# Dressing a greasy groove with charged edges: a two-helix binder for HybE

The target is HybE, a chaperone that helps assemble [NiFe]-hydrogenases, here from Plesiomonas shigelloides. The site poses a mixed chemical problem. Target residues Ile52, Pro53, Phe54, Trp81, Phe113, Pro114, Phe115, Leu131 and Phe132 offer oily surface that a binder should cover. Around them sit charged residues, including Lys100, Glu103, Asp134, Arg136, Glu139 and Glu150, along with serines and backbone groups that can hydrogen bond. A binder needs grease in some places and polarity in others, and the question at each position is which.

Every structure and every binding outcome described here is a computational estimate based on predicted interfaces; none has been measured.

Target sequence: MFQELGKQSQAQLCRPEHRSVYDENLRWYESNPASIFEQAYRQVYEKSMQDIPFINRQIQIELIGVGRWQHFWRGMMLTPWSMNLLLIPACEAGCIHASKGSESQYPLPQGWFPFVASSVGVTGAFWQSSLFSDMRLFESHMAARATGEEVIRQLFPASEEGMDLQRRRLFLLGSAN

The binder is a 74-residue protein with two helices joined by an acidic loop. Both helices touch the target.

Starting binder sequence: MKKARKILEKKLKKFLKKYPKNKKEYDDFIKKLKKNGGDDDDDDDDFVEMLSQSFKQNYEFSKRMLKLLEKLEK

Structure prediction before any mutation:
């Protein structure tokens, strides 16, 4: 783990020898994928229709609350058009073989929730579920972020062990002994 | 923390109350995009499909989230 912390966040292809179907969308991310996903969503926003109903242009594209959960990076993608929960493959076992657009139920720590297999630009496949599609409900980016952080806390209550390891990891990196 | 939970609950309730009207507008918008989409640009097709699926999902997710919050208050 420590040796790999120096590497940049980059997608890893799922190994072809273990797949029955070649699909460049079968990717996983060894490191925090936030910047890659944010860039992909910004490109879609700038390139595609900015006439989406109920858009709030005060909201910036930002992936918040990123952390590991099982075989995924989980996080909340804030956009001008929606607030989306993402489950992004973090290892080969988390790779998503379902077709784009496939619907599934996934057992989050607090219960079963619906997801759609999605991809955006070069991201590869990830699970996505929208929570809000009327972002005018939020008076500012900071209000949207605060709400998104609360959603993450409620859906993924930190275990005492998991919280401890994250804090220790960050503390050790910052100490630079 | 209790304040942030209350704010989330209020936003969810407000969203769900407006959802039937909002869904109709979203469905009309998506239908218009698909009707006008004869373009071979994969990025546009992917975005429209992602948006369509997001509209389909967000009612159920928001409803389950609200039920979760209400259960935890007890």
């Amino acid at each position: 783990m420590f040796q790999e912390l120096g590497k940049q966040s980059q997608a890893q292809l799922c190994r072809p020898e273990h797949r029955s179907v070649y699909d460049e969308n079968l990717r996983w991310y060894e490191s925090n994928p936030a910047s890659i996903f944010e860039q992909a969503y910004r490109q879609v926003y700038e390139k595609s229709m900015q006439d989406i109903p109920f858009i709030n242009r005060q909201i910036q594209i930002e992936l918040i609350g990123v952390g590991r959960w099982q075989h995924f990076w989980r996080g909340m993608m804030l956009t001008p058009w929606s607030m989306n929960l993402l489950l992004i493959p973090a290892c080969e076992a988390g790779c998503i073989h379902a077709s784009k657009g496939s619907e599934s139920q996934y057992p989050l720590p607090q219960g079963w929730f619906p997801f759609v297999a999605s991809s955006v630009g070069v991201t590869g496949a990830f699970w996505q579920s929208s929570l809000f599609s009327d972002m005018r409900l939020f008076e500012s980016h900071m209000a949207a972020r605060a709400t998104g952080e609360e959603v993450i806390r409620q859906l993924f209550p930190a275990s005492e062990e998991g919280m401890d390891l994250q804090r220790r990891r960050l503390f050790l990196l910052g100490s630079a002994n | 923390m209790k304040k942030a939970r209350k704010i989330l609950e209020k936003k969810l309730k407000k969203f769900l109350k407006k959802y039937p009207k909002n869904k109709k507008e979203y469905d009309d918008f998506i239908k218009k995009l698909k009707k006008n989409g004869g373009d071979d640009d994969d990025d546009d097709d992917d975005f429209v499909e992602m948006l369509s699926q997001s509209f389909k999902q967000n009612y159920e997710f928001s409803k389950r989230m609200l039920k979760l919050l209400e259960k935890l208050e007890k």

Each step changes one or more binder residues in the parent, meaning the best design so far. A step that ranks better supplies the next parent.

## Ile7Leu

Does it matter which branched, oily side chain sits at binder position 7, in helix 1?

Prediction: the mutation is tolerated, ranking level with the parent, which stays in place. Ile7 only grazes target Thr147, and Leu7 has no steady contact at all. The likely reason is that little was at stake: the two side chains are similar in size and oiliness, and the position sits at the margin of the interface.

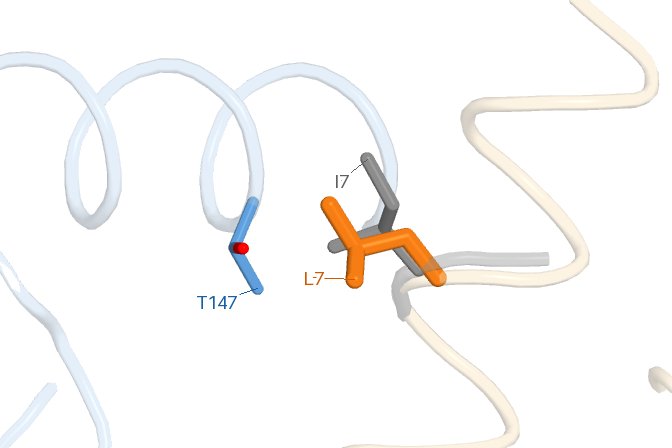
Close-up of Ile7Leu beside target Thr147, with the old side chain gray, the new one orange and the target blue. Each close-up shows one of several predicted models, with close polar atoms joined by dashes; the text follows the consensus of the predictions, so the two can differ.

## Lys11Gln + Phe29Met + Leu33Ile + Leu69Tyr

Can three helix 1 positions and one near the end of helix 2 change together?

Prediction: the combination is strongly damaging, ranking far worse, so the parent is kept. Lys11 makes a salt bridge with target Glu139 and a hydrogen bond to the backbone of Leu137; Gln11 loses both and hydrogen bonds to Thr147 instead. Phe29 covers Asp51, Ile52 and Pro53, while Met29 keeps only Ile52. Ile33 gains contact with Met49 and Ile52, and Tyr69 still rests on Gln154. Losing a charge pair and an aromatic surface may both hurt, but the four mutations cannot be separated.

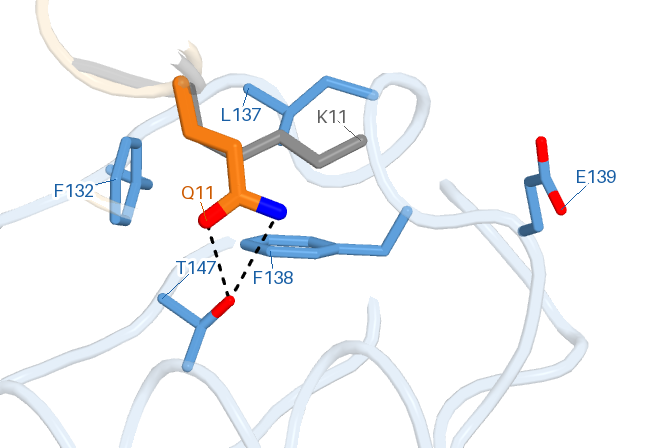
Close-up of Lys11Gln near target Phe132, Leu137, Phe138, Glu139 and Thr147.

## Asn22Leu + Glu25Asp + Arg64His + Leu69Asn

What if two polar positions in helix 1 and two positions in helix 2 are altered at once?

Prediction: this set is strongly damaging and ranks far worse; the parent does not change. In the parent, Asn22 hydrogen bonds to target Asp134, Glu25 lies against Pro53 and Phe54, Arg64 hydrogen bonds to Gln105 and the Trp112 backbone, and Leu69 touches Gln154. The model gives no reliable placement for the variant, so its new contacts cannot be read. A plausible inference is that shortening or swapping several polar side chains removes too many anchors together, though no single mutation can be blamed.

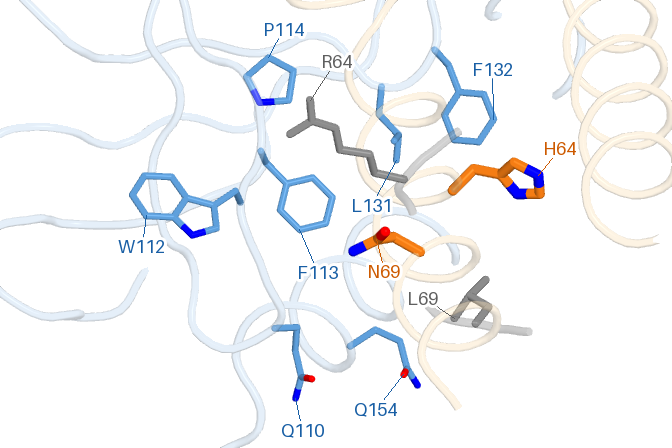
Close-up of Arg64His and Leu69Asn, with the variant laid onto the earlier pose, near target Gln110, Trp112, Phe113, Pro114, Leu131, Phe132 and Gln154.

## Leu12Asn + Asp41Tyr + Phe47Trp + Met50Tyr

Can the binder trade a helix 1 leucine for asparagine while gaining aromatics in the loop and at the start of helix 2?

Prediction: the combination is damaging, and it ranks worse than the parent, which carries on. Leu12 lies against target Leu131 and Phe132; Asn12 only brushes Phe132. Trp47 gives up Val44, Ile52 and Trp81 and holds on to Ser48, now with a hydrogen bond. Tyr50 gains a hydrogen bond to Trp81 and contact with Gln128, while Tyr41 touches nothing. One likely contributor is the polar Asn12 facing an oily patch, but the mutations came together.

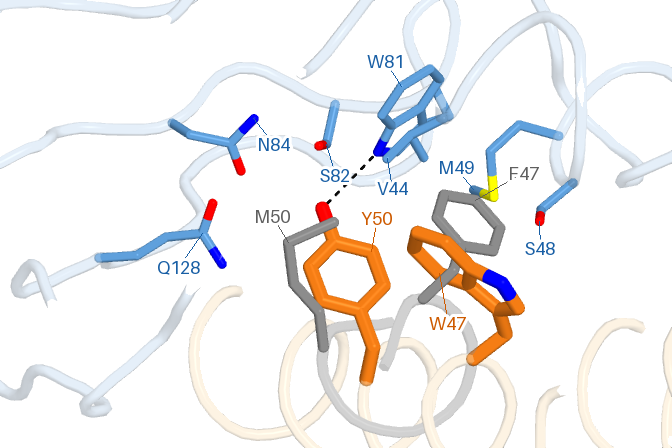
Close-up of Phe47Trp and Met50Tyr near target Val44, Ser48, Met49, Trp81, Ser82, Asn84 and Gln128.

## Leu33Phe + Ser54Tyr + Lys56Tyr + Met65Phe

Would four larger aromatic side chains, one in helix 1 and three in helix 2, grip the site more firmly?

Prediction: the set is strongly damaging, with a far worse rank, and the parent remains. Before the change, Ser54 hydrogen bonds to target Ser130, Lys56 forms a salt bridge with Glu103, and Met65 nestles among Leu131, Val151, Gln154 and Leu155. Leu33 has no steady contact. The variant's pose is too uncertain to say what replaces these. Added bulk in a fitted interface is a reasonable suspect, as is the lost charge at 56, but neither is isolated.

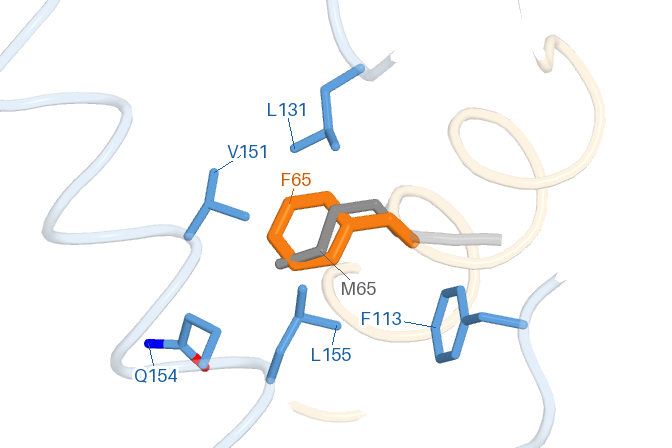
Close-up of Met65Phe near target Phe113, Leu131, Val151, Gln154 and Leu155.

## Arg64Phe

Can an aromatic ring stand in for the arginine at position 64, in helix 2?

Prediction: yes, it is tolerated; the rank is about equal and the parent stays. Arg64 hydrogen bonds to target Gln105 and the Trp112 backbone while lying along Phe113 and Pro114. Phe64 drops the hydrogen bonds but touches Gln110, Phe113 and Leu155. Oily contact probably compensates for lost polar contact here, since the neighborhood offers both.

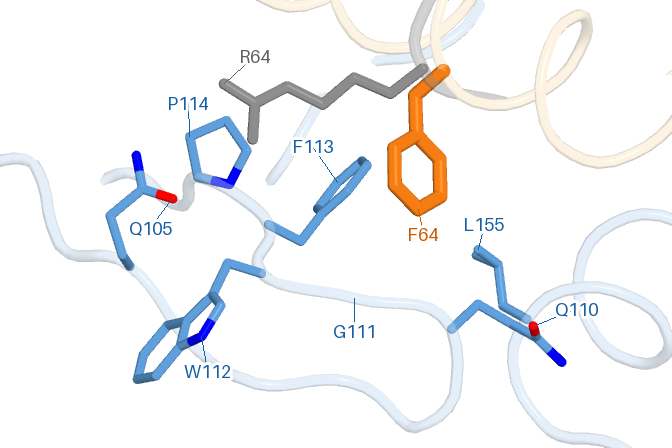
Close-up of Arg64Phe near target Gln105, Gln110, Gly111, Trp112, Phe113, Pro114 and Leu155.

## Asp43Glu

Does a slightly longer acid help at position 43, in the loop?

Prediction: it makes no real difference, and the parent holds its place. Asp43 has no steady contact, whereas Glu43 forms a salt bridge with target Lys47. Elsewhere, binder Phe15 loses its contact with Asp134. The extra length plausibly lets the acid reach the lysine, yet this one new charge pair does not lift the predicted rank.

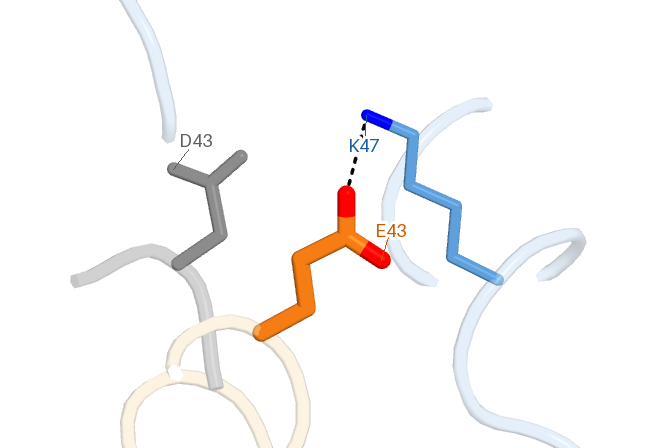
Close-up of Asp43Glu near target Lys47.

## Met1Tyr + Phe15Asn + Phe29Tyr + Asp46Trp

What happens when a helix 1 phenylalanine becomes polar while the chain start, position 29 and the first residue of helix 2 become tyrosine, tyrosine and tryptophan?

Prediction: the group is tolerated as a whole, neither better nor worse, so the parent is unchanged. Phe15 covers target Phe132, Ser133, Asp134 and Leu137; Asn15 keeps Phe132 and Leu137 and hydrogen bonds to the Leu131 backbone. Tyr29 still covers Ile52 and Pro53. Tyr1 finds Arg153, and Trp46 swaps a salt bridge with Lys100 for contact with Val44 and Val120. Gains and losses may simply balance, and individual effects could be hidden.

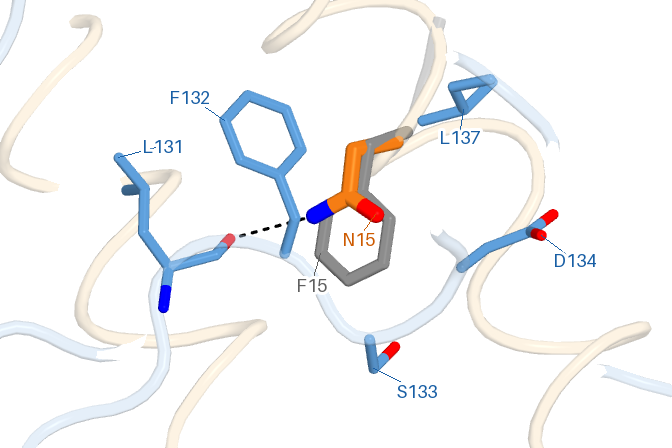
Close-up of Phe15Asn near target Leu131, Phe132, Ser133, Asp134 and Leu137.

## Asp46Pro

Can proline replace the aspartate that opens helix 2?

Prediction: the mutation is advantageous. It ranks better, and the Pro46 design becomes the new parent. Asp46 loses its salt bridge with target Lys100, and Pro46 touches Val44 instead. Further away, binder Asn22 gains hydrogen bonds to Ser133. The contacts at position 46 do not fully explain the gain; proline's rigidity, which suits the first turn of a helix, is one possible contributor.

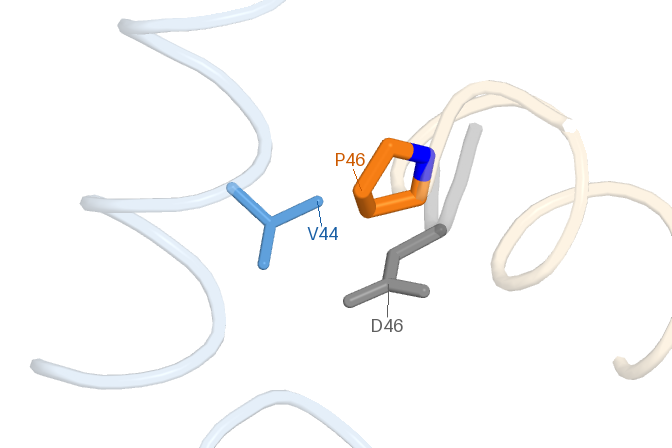
Close-up of Asp46Pro near target Val44, with the old binder laid onto the new pose.

## Phe47Gln + Gln57Thr + Phe61Ser + Ser62Ala

Starting from the Pro46 parent, can helix 2 give up two phenylalanines for polar residues, with smaller side chains at 57 and 62?

Prediction: the combination is advantageous, ranks better, and is carried forward as the parent. Gln47 leaves target Val44, Tyr45 and Trp81 but keeps Ser48 and Ile52, reaches Met49 and hydrogen bonds to the Ser48 backbone. Ser61 gives up a broad oily contact, keeping Pro114 and a hydrogen bond to Ser129. Thr57 trades a hydrogen bond to Glu103 for one to the Ser130 backbone, and Ala62 loses its hydrogen bond to the Leu131 backbone. Smaller, polar side chains may suit the serines and exposed backbone here, though which mutation matters most is unknown.

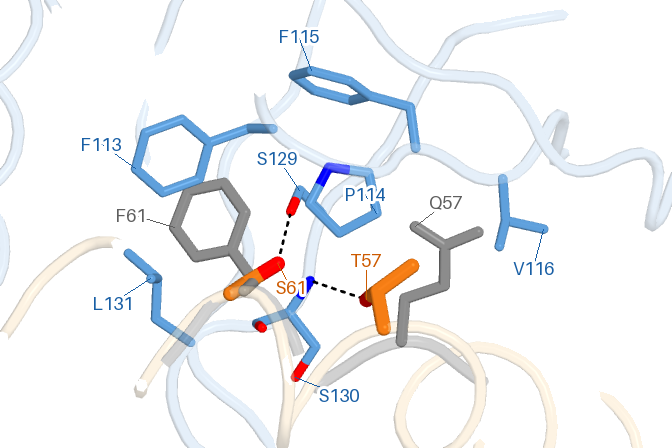
Close-up of Phe61Ser and Gln57Thr near target Phe113, Pro114, Phe115, Val116, Ser129, Ser130 and Leu131.

## Glu25Gln + Gln53Ile + Asn58Gly + Arg64Lys

How much of the polar network can be trimmed in one step, with one change in helix 1 and three in helix 2?

Prediction: this much is tolerated, with a rank close to the parent's, which is retained. Glu25 has a salt bridge with target Arg136 but sits near the like-charged Asp134; Gln25 hydrogen bonds to Arg136. Ile53 loses hydrogen bonds to Ser118 and Gln128 while still touching Val116 and Gln128. Gly58 loses its hydrogen bond to Ser133. Lys64 keeps the hydrogen bonds to Gln105 and the Trp112 backbone, plausibly because it retains a long, positively charged side chain.

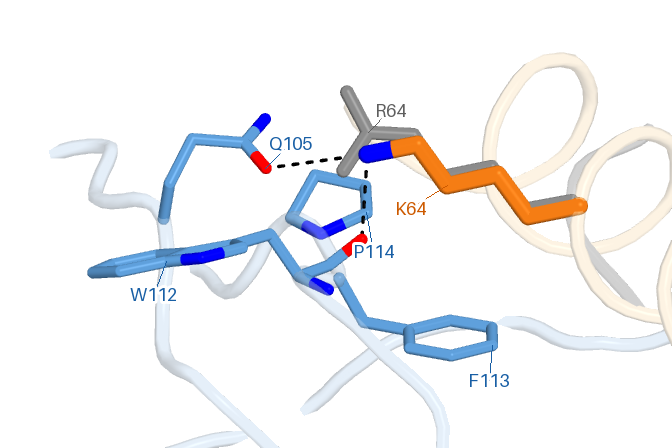
Close-up of Arg64Lys near target Gln105, Trp112, Phe113 and Pro114.

## Asp43Gly

Does loop position 43 need a side chain at all?

Prediction: apparently not. The mutation is tolerated, and the parent stays as it is. Neither Asp43 nor Gly43 makes steady contact with the target, so the absence of a clear effect is unsurprising.

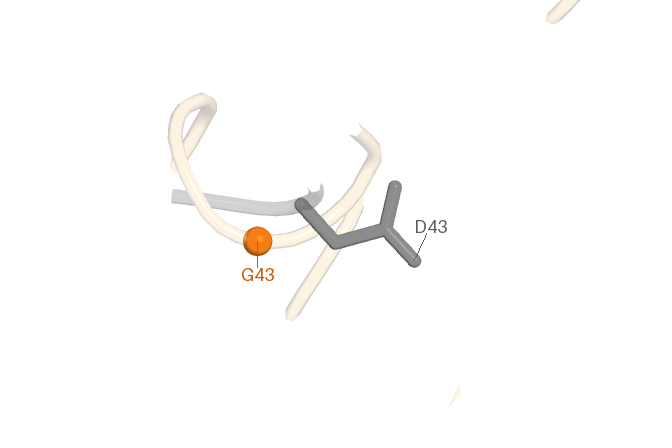
Close-up of Asp43Gly, with no target residue close enough to be drawn.

## Gln47Ala

Is the glutamine now at position 47 earning its place, or would alanine do?

Prediction: alanine is tolerated, ranking about level, and the parent keeps Gln47. Gln47 hydrogen bonds to the target's Ser48 backbone and touches Ser48, Met49 and Ile52; Ala47 touches only Ser48. The lost contacts seem to contribute little, perhaps because they lie at the edge of the interface.

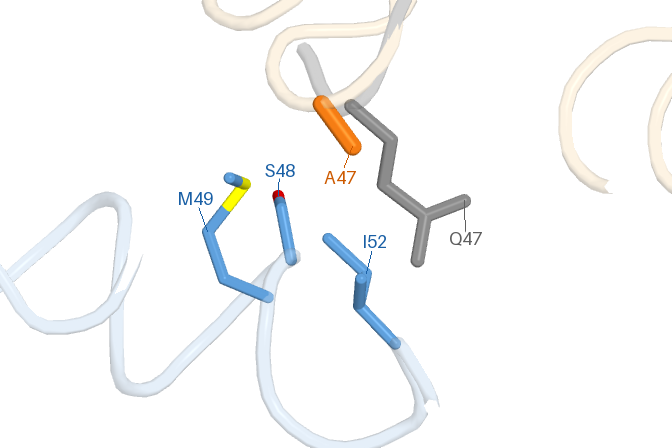
Close-up of Gln47Ala near target Ser48, Met49 and Ile52.

## Phe15Glu

Can a negative charge replace the phenylalanine at position 15, in the middle of helix 1?

Prediction: the swap is tolerated, and the parent is not displaced. Phe15 covers target Phe132, Ser133, Asp134 and Leu137. Glu15 keeps Phe132 and hydrogen bonds to both the side chain and backbone of Ser133. Binder Lys18 also gains a salt bridge with Asp134. These polar contacts probably offset the lost oily ones.

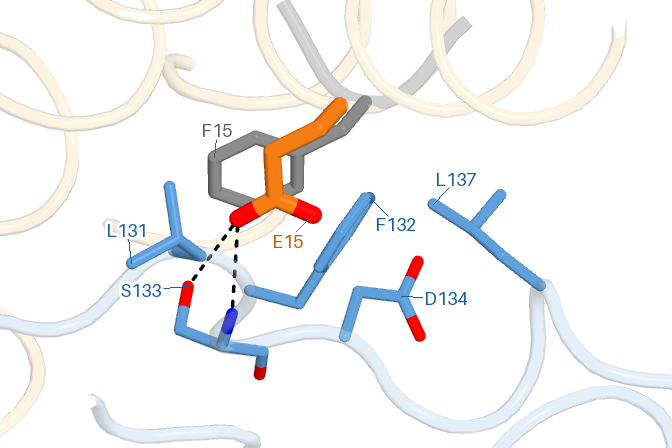
Close-up of Phe15Glu near target Leu131, Phe132, Ser133, Asp134 and Leu137.

## Arg5Trp + Gln53Arg + Glu60Asp + Leu68Met

Can helix 1 take a tryptophan near its start while three helix 2 positions shift in charge, length or shape?

Prediction: together these are tolerated, with no clear change in rank, and the parent stands. Trp5 settles on target Glu150, which Arg5 only skims. Arg53 gains a hydrogen bond to the Ser119 backbone but loses those to Ser118 and Gln128 and sits near the like-charged Lys100. Asp60 still touches Pro114, and Met68 adds Gln154 and Leu155 to Gln110. The new contacts may be offset by the unfavorable charge at 53.

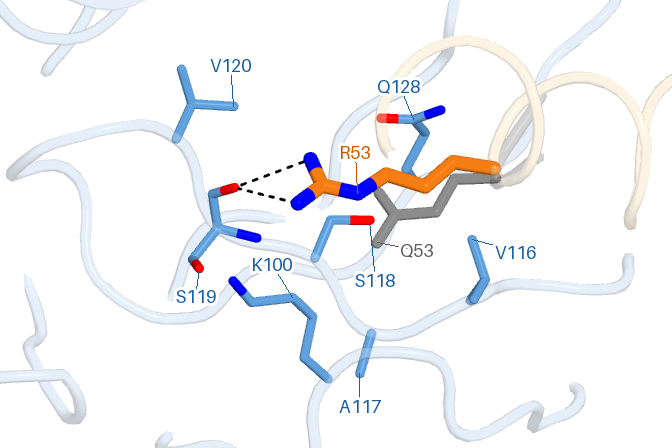
Close-up of Gln53Arg near target Lys100, Val116, Ala117, Ser118, Ser119, Val120 and Gln128.

## The final design

The best design overall carries Asp46Pro + Phe47Gln + Gln57Thr + Phe61Ser + Ser62Ala, and it is predicted to rank far better than the starting binder.

Final binder sequence: MKKARKILEKKLKKFLKKYPKNKKEYDDFIKKLKKNGGDDDDDDDPQVEMLSQSFKTNYESAKRMLKLLEKLEK

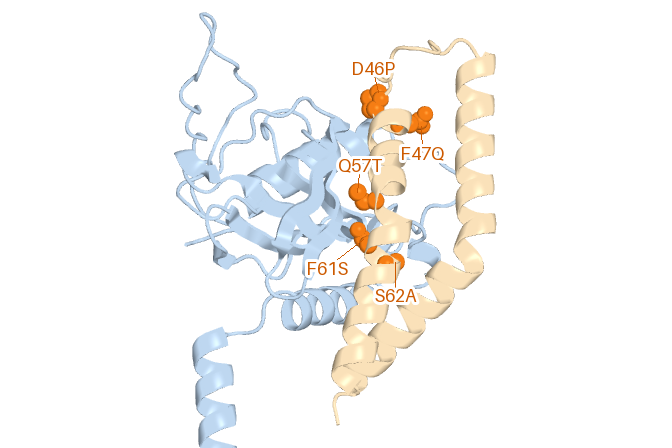
The whole final complex, with the target pale blue, the binder pale orange and the side chains that differ from the start shown as orange spheres.

## What this target wants from a binder

The predictions favor a helix 1 that covers target Phe132 with oily side chains such as Leu8 and Leu12, and places Phe29 against Ile52, Pro53 and Phe54. Lys11 pairs with Glu139, and Asn22 meets Ser133 and Asp134. Changes at 11, 12 and 22 appear only in combinations that rank worse, so keeping these residues is prudent rather than proven. Position 29 accepts Tyr in a tolerated group. Position 15 is flexible: Phe and Glu rank alike, and Asn is tolerated in company.

In helix 2, the predictions favor Pro at 46, the clearest single gain. Small or polar residues at 47, 57, 61 and 62 are favored as a set; at 47, Ala does about as well as Gln, so a large aromatic is not required. Position 64 works with Arg or Phe, and with Lys in a tolerated group, so either polar reach or an oily ring can serve. Met65 fills an oily pocket beside Val151 and Leu155, and is best left alone until tested singly.

What to avoid, with the doubt that grouped mutations bring, is crowding helix 2 with tyrosines and phenylalanines, removing several polar anchors at once, or putting a polar residue at 12. Loop position 43 makes little difference with Asp, Glu or Gly, so design effort is better spent on the helices.